Scientist: The target is a GAF domain-containing protein from the Terrabacteria group, possibly just one domain of it. Its site is mostly helical, with leucines and small residues flanked by charged ones.

The target sequence is: MNKSEKIEGYELLNLQLKGLLSAQNYTLSNLSNASALLNDFLPNQVFVGFYLYNGEQLILGPFQGGVSCVEIKLGAGVCGEAAEKRQTLIVDNVKEHKNYISCDSRALSEIVVPLIKDGELKGVLDLDASKTSFYDDVDQKYLEEFCHILSEMTDWKFF

The starting 63-residue minibinder is: NQEILDEYAALPDTPENRKMLRWARIVLYQNPDSEEVIEIVREALKVLKRIDKRYAARQAAKQ

Backbone model:
């Protein structure tokens, strides 16, 4: 998939998300559909999913892929760093990242995007790929837009 | 909303286009009278047609 195709695919992805989230704002449903959309769009993913912030740490939410870590402390691993800094992090090679938590040995690169609503951290989107250097600034731009849409259109309640 | 669903169904029969048709059916079913949602579904169709044209052109160039 070349760069132009990737950009168009992301444009389509964000329209799909908006459409799915327009009728309701349930947290579990929105995150489940969001993970399914991302997993269908991006190749070479070994994990596509969310960790939810409970006010103390990150807890495994809806995802696609293999079984994963359930609890991640703020500042721990790529997910914990992204949550603590409230910033997107791209890791080109997880084996060279000092603060890496290995939940799936197939993962070679990672992007983590924080989910923020009304200035409050709600969680992170975590994508792990089976290739090194899979994610770049194009992914960051469009996944940040994706996460912004998702964060704004979700009630962040458990029912 | 049947007219726009017919346009999706007329796209080439690929796994990706079948998923897009399924998505469009769900979204329009859940939002039958929302002009905003109808516009989202129309905009997605325009993007999808651009993707299909580019894909077809690339396949022709490889022959």
């Amino acid at each position: 998939m070349n760069k132009s195709e990737k950009i168009e695919g992301y444009e389509l992805l964000n329209l799909q998300l908006k459409g799915l989230l327009s009728a309701q704002n349930y947290t579990l449903s929105n995150l489940s559909n969001a993970s399914a959309l991302l997993n269908d769009f991006l190749p070479n993913q070994v994990f596509v999913g969310f960790y939810l912030y409970n006010g103390e740490q990150l807890i495994l939410g809806p995802f696609q892929g293999g079984v994963s870590c359930v609890e991640i402390k703020l500042g721990a691993g790529v997910c914990g760093e992204a949550a603590e800094k409230r910033q997107t992090l791209i890791v080109d090679n997880v084996k060279e990242h000092k603060n890496y938590i290995s939940c799936d040995s197939r993962a070679l690169s990672e992007i983590v995007v924080p989910l923020i609503k009304d200035g409050e951290l709600k969680g992170v989107l975590d994508l792990d790929a089976s290739k090194t250097s899979f994610y770049d600034d194009v992914d960051q731009k469009y996944l940040e837009e994706f996460c912004h849409i998702l964060s704004e259109m979700t009630d962040w309640k458990f029912f | 909303n049947q007219e726009i669903l017919d346009e999706y169904a007329a796209l080439p029969d690929t796994p990706e286009n079948r998923k897009m048709l399924r998505w469009a059916r769900i979204v329009l079913y859940q939002n039958p009278d929302s002009e905003e949602v109808i516009e989202i579904v129309r905009e997605a169709l325009k993007v999808l047609k651009r993707i299909d044209k580019r894909y077809a052109a690339r396949q022709a160039a490889k022959q």

Colleague: Every structure here is predicted, and every binding outcome is computed from those models rather than measured.

Scientist: Binder Gln30, in helix 2, grazes target Leu20 and Ala23. Does Gln30→Leu raise, lower or preserve binding?

Colleague: It preserves predicted binding, so the start remains the incumbent, our best so far. Leucine only brushes target Ala23, apparently adding little.

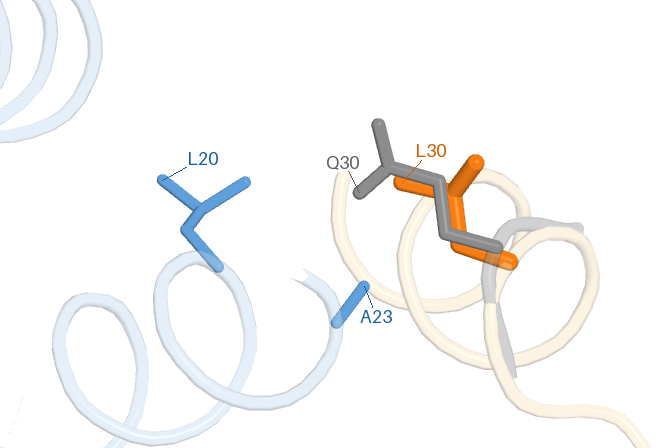
Gln30→Leu beside target Leu20 and Ala23, with the old side chain gray, the new one orange and target residues blue. The close-ups each come from a single predicted structure, whose polar contacts are dashed; a bond that most other predictions lack is treated as absent in the text.

Scientist: Binder Met20 rests against target Leu12 and Gln16, while Val37, in binder helix 3, skims target Ser22. With Met20→Ser/Val37→Ser, which way would binding move?

Colleague: Probably nowhere; the prediction stays flat and the incumbent stays. The serines hydrogen-bond to target Gln16 and Ser22 respectively, perhaps offsetting lost packing.

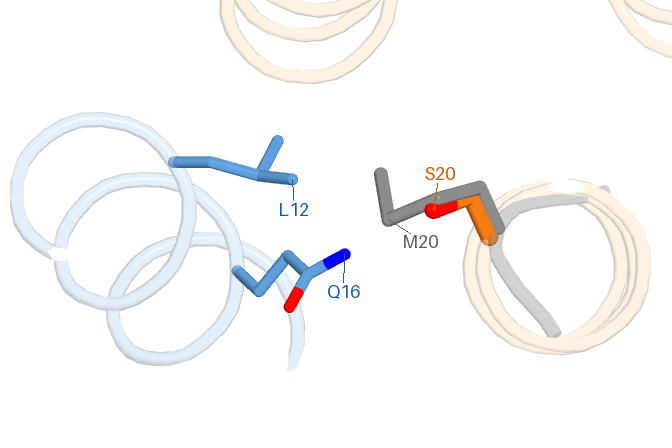
Met20→Ser beside target Leu12 and Gln16.

Scientist: Pro12, in a binder loop, has no lasting target contact. Could Pro12→Ser give a tighter hold?

Colleague: Yes, a tighter predicted hold, and it carries forward. Serine makes no lasting contact either, and binder Arg50 loses its salt bridge to target Glu11, so the contacts don't explain the gain.

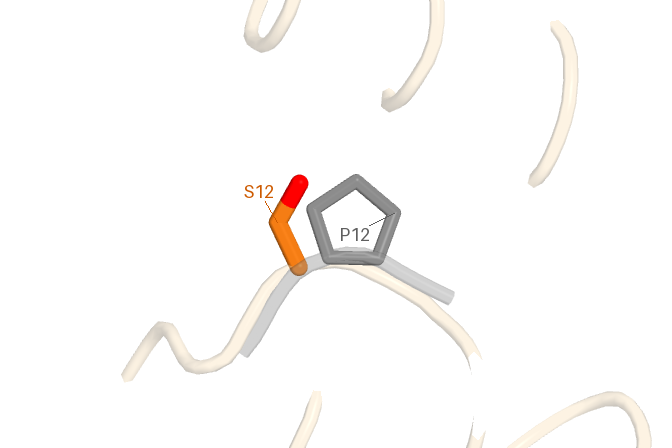
Pro12→Ser, with no target residue close enough to draw.

Scientist: In binder helix 3, Ile40 lies against target Leu15 and Lys18, and Glu43 against that same leucine. Does the Ile40→Glu/Glu43→Ile variant hold on any differently?

Colleague: Yes, it loses much of its modelled hold and is dropped. Both positions keep their partners, but binder Ala44 loses target Leu15, and binder Asn31 loses target Ala23. Burying a charge at 40 may be costly, though neither mutation is isolated.

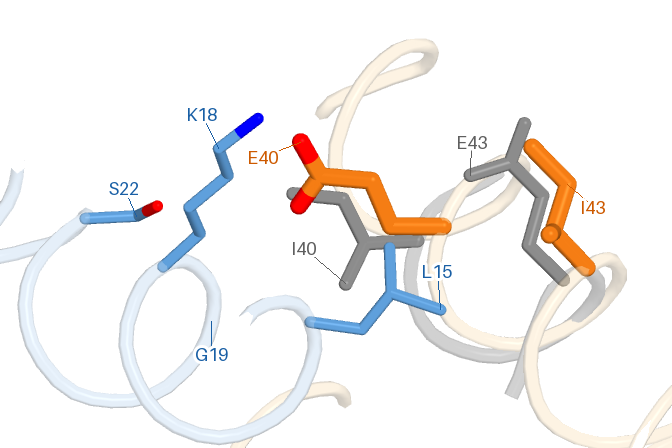
Ile40→Glu/Glu43→Ile beside target Leu15, Lys18, Gly19 and Ser22.

Scientist: Binder Trp23, in helix 2, covers target Gln16 and Leu20 and hydrogen-bonds to the Gln16 backbone. Binder loop residue Asn31 touches target Ala23. What would you expect from Trp23→Phe/Asn31→Ile?

Colleague: Expect weaker binding, so the incumbent stands. Phenylalanine keeps the packing, and isoleucine meets target Ser22 and Ala23. Phenylalanine lacks tryptophan's ring NH, and the missing hydrogen bond is one plausible cause.

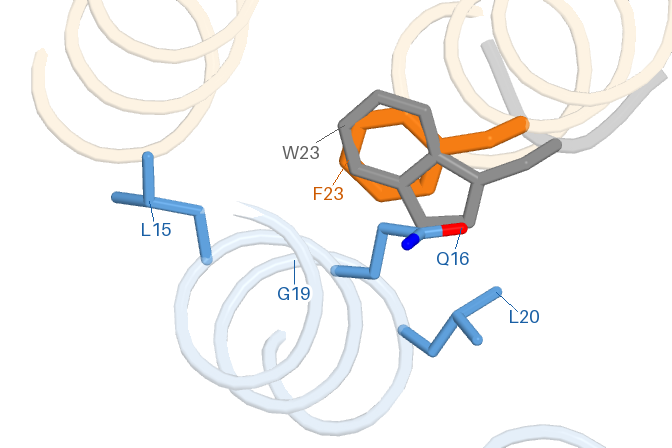
Trp23→Phe beside target Leu15, Gln16, Gly19 and Leu20.

Scientist: Take that tryptophan again, with binder Glu43 on target Leu15. Is Trp23→Tyr/Glu43→Tyr tolerated without loss of affinity?

Colleague: No, predicted affinity falls sharply, and neither is kept. Binder Tyr43 still touches target Leu15. Binder Tyr23 meets target Gln16 and Leu37 and hydrogen-bonds to target Asp40, giving up Leu20 and the backbone bond. Its hydroxyl may draw the ring out of place, though Tyr43 could contribute.

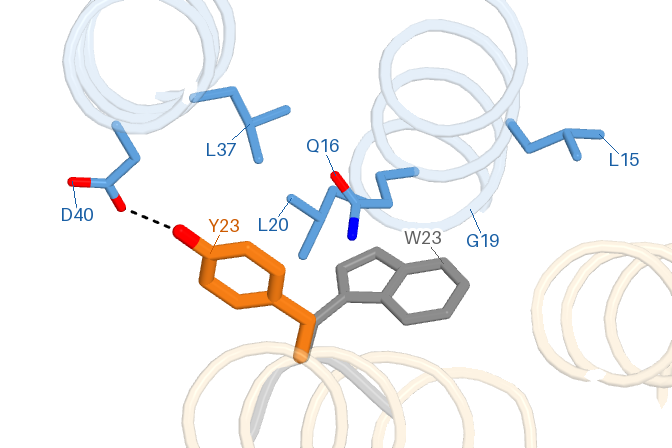
Trp23→Tyr with target residues including Gln16, Leu20, Leu37 and Asp40.

Scientist: Binder Ile40 sits on target Leu15 and Lys18, and binder Arg54 forms a salt bridge with target Glu8. Does Ile40→Glu/Arg54→Thr raise, lower or preserve binding?

Colleague: It greatly lowers predicted binding and is discarded. The binder's placement is too uncertain to describe contacts. Both Glu40 variants fare badly, casting suspicion on that charge, but removing the arginine may also matter.

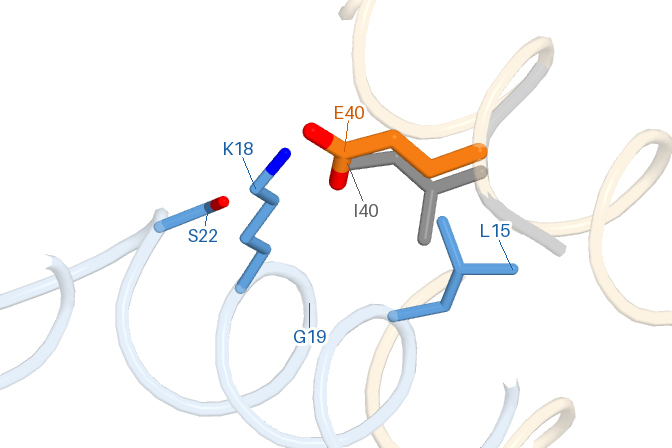
Ile40→Glu beside target Leu15, Lys18, Gly19 and Ser22.

Scientist: Binder Met20 touches target Leu12 and Gln16, and binder Asn31 touches target Ala23. If the incumbent acquires Met20→Phe/Asn31→Arg, where does binding go?

Colleague: Probably nowhere in the prediction, so the incumbent remains. Both keep their packing, and arginine hydrogen-bonds to the backbone of target Ser22. Losing the salt bridge from binder Arg58 to target Glu5 may cancel any benefit.

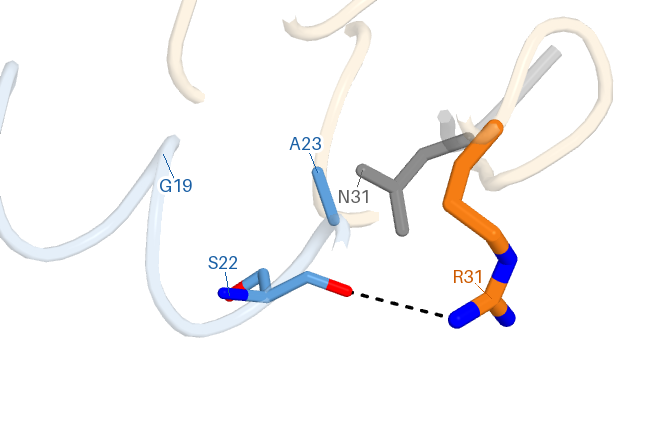
Asn31→Arg beside target Gly19, Ser22 and Ala23.

Scientist: Binder Gln30 grazes target Leu20 and Ala23, while Val47, in binder helix 3, meets target Leu12. Could Gln30→Leu/Val47→Ile tighten the hold?

Colleague: Yes, the modelled hold tightens, making this the incumbent. Leucine just brushes target Ala23, while isoleucine reaches target Glu11 as well as Leu12. Since Gln30→Leu alone changes little, isoleucine's extra carbon probably helps by filling space.

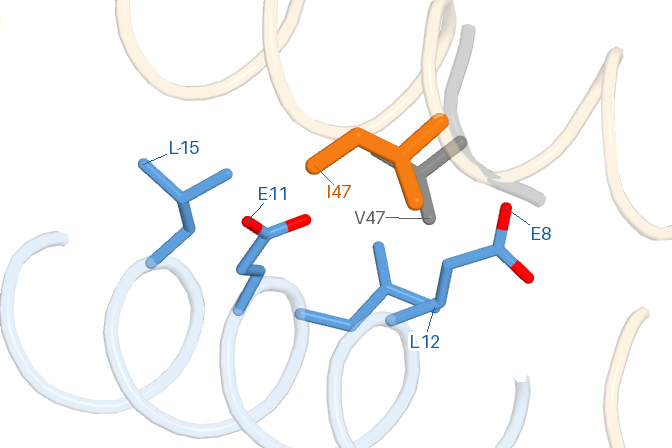
Val47→Ile beside target Glu8, Glu11, Leu12 and Leu15.

Scientist: Binder Glu16, in helix 2, has no persistent partner, and binder Asn31 now only skims target Gly19, Ser22 and Ala23. Does Glu16→Leu/Asn31→Ala change the hold?

Colleague: Yes, it is predicted to hold on better, and both carry forward. Leucine meets target Leu12, alanine settles against target Ala23, and binder Glu36 gains a hydrogen bond to target Ser22. Added nonpolar contact at both spots may explain it.

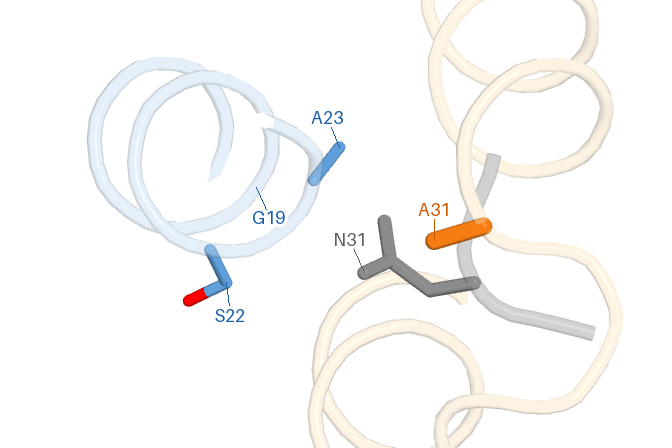
Asn31→Ala beside target Gly19, Ser22 and Ala23.

Scientist: With binder Ala31 on target Ala23 and binder Glu43 on target Leu15, what would you expect from Ala31→Val/Glu43→Gln?

Colleague: Expect roughly unchanged binding, and the same incumbent. Both retain their partners, suggesting the charge at 43 is dispensable.

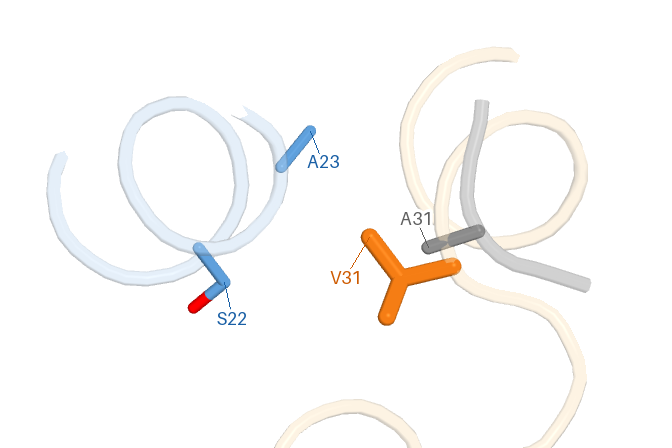
Ala31→Val beside target Ser22 and Ala23.

Scientist: Ile38 and Val41, in binder helix 3, lack stable target contacts. Is Ile38→Arg/Val41→Ala tolerated?

Colleague: Yes, with computed affinity about the same, though it isn't adopted. Neither replacement engages the target, which is probably why.

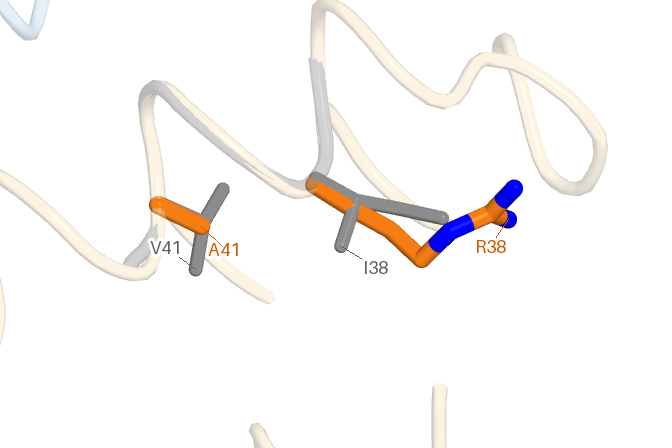
Ile38→Arg/Val41→Ala, with no target residue near enough to show.

Scientist: Binder Trp23 still bonds to target Gln16 and covers Leu20, while binder Val37 now rests on target Ser22 and Ala23. Does Trp23→Leu/Val37→His raise, lower or preserve binding?

Colleague: It lowers predicted binding steeply, so the incumbent stays. Leucine keeps only the packing against target Gln16, histidine shifts to target Gly19, and binder Leu16 and Val27 lose contacts. Removing one ring and adding another elsewhere may unseat helix 2.

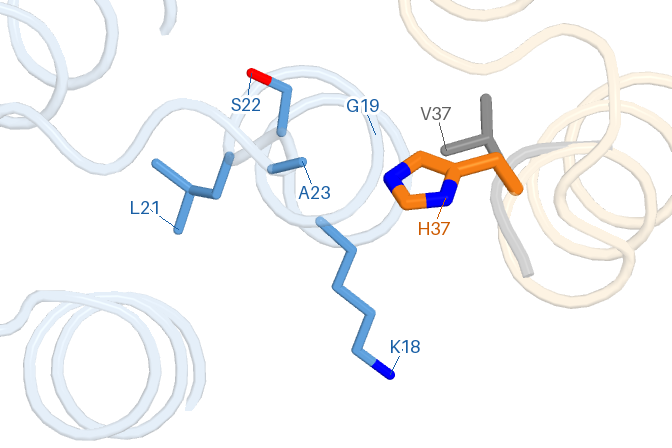
Val37→His with target residues including Gly19, Ser22 and Ala23.

Scientist: Binder Leu16 touches target Leu12, and binder Glu36 hydrogen-bonds to target Ser22. Which way would Leu16→Ile/Glu36→Thr move binding?

Colleague: Probably nowhere; modelled binding stays level and neither is kept. Both replacements merely graze those partners, so neither contact seems essential.

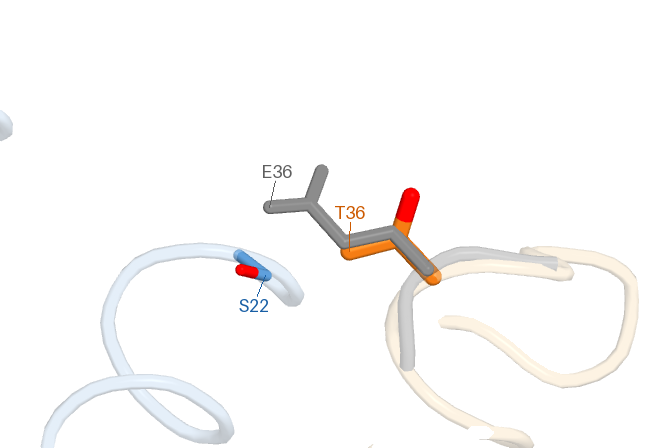
Glu36→Thr beside target Ser22.

Scientist: Binder Ala44, in helix 3, sits against target Leu15. Could Ala44→Lys give a tighter hold?

Colleague: No, a far looser predicted hold, and it is dropped. Lysine touches target Leu12, Leu15 and Gln16, but binder Leu16 and Val27 lose contacts. A long, charged side chain likely wedges the surfaces apart.

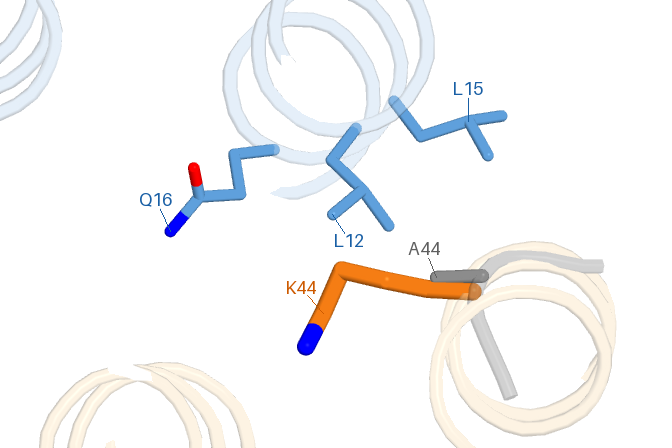
Ala44→Lys beside target Leu12, Leu15 and Gln16.

Scientist: Val41 and Gln59, in binder helix 3, have no regular target partners. Does Val41→Ala/Gln59→Glu hold on any differently?

Colleague: Not really; the prediction is much as before, and the incumbent remains. Neither gains a partner, presumably leaving the interface largely undisturbed.

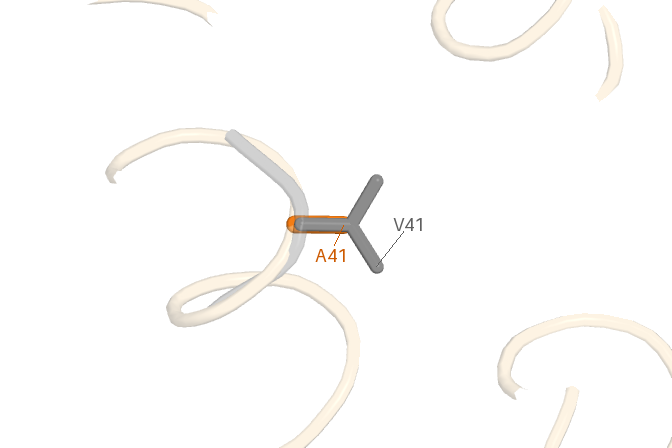
Val41→Ala, with no target residue within drawing range.

Scientist: Binder Ile40 now contacts target Leu15, Lys18 and Gly19. What would you expect from Ile40→Lys?

Colleague: Expect weaker binding, so isoleucine stays. Lysine keeps target Lys18 and Gly19 but loses Leu15. Variants with either charge here do worse, suggesting a need for nonpolar packing.

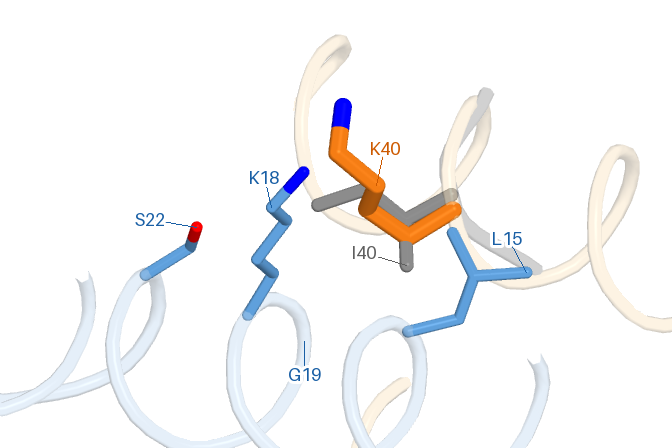
Ile40→Lys beside target Leu15, Lys18, Gly19 and Ser22.

Scientist: Which design is best overall?

Colleague: The one carrying Pro12→Ser/Glu16→Leu/Gln30→Leu/Asn31→Ala/Val47→Ile. Its predicted binding is far better than the start's, with a confidently modelled interface.

Its sequence is: NQEILDEYAALSDTPLNRKMLRWARIVLYLAPDSEEVIEIVREALKILKRIDKRYAARQAAKQ

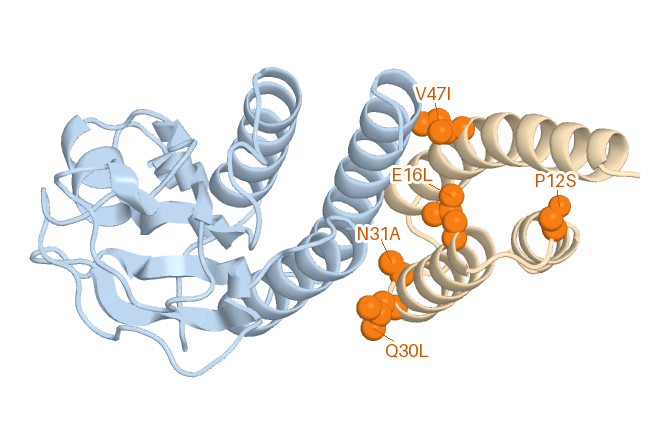
The final complex, with the target pale blue, the binder pale orange and side chains that differ from the start as orange spheres.

Scientist: What does this target want from a binder?

Colleague: The predictions favor nonpolar cover over target Leu12, Leu15, Gly19, Leu20 and Ala23. On the binder, that means tryptophan at 23, pairing a broad ring with a hydrogen bond to the target backbone, isoleucine at 40 and 47, and a small residue such as alanine at 44. Leucine at 16 and alanine at 31 help as a pair, though similar side chains seem acceptable.

Around that patch, binder Lys19 pairs with target Asp40, and binder Arg50, Arg54 and Arg58 with target Glu8 or Glu5, although no variant isolates their value. Binder positions 20, 38, 41 and 59 appear permissive. The predictions argue against a charge at 40, a long charged residue at 44 and, judging from paired mutations, replacing Trp23.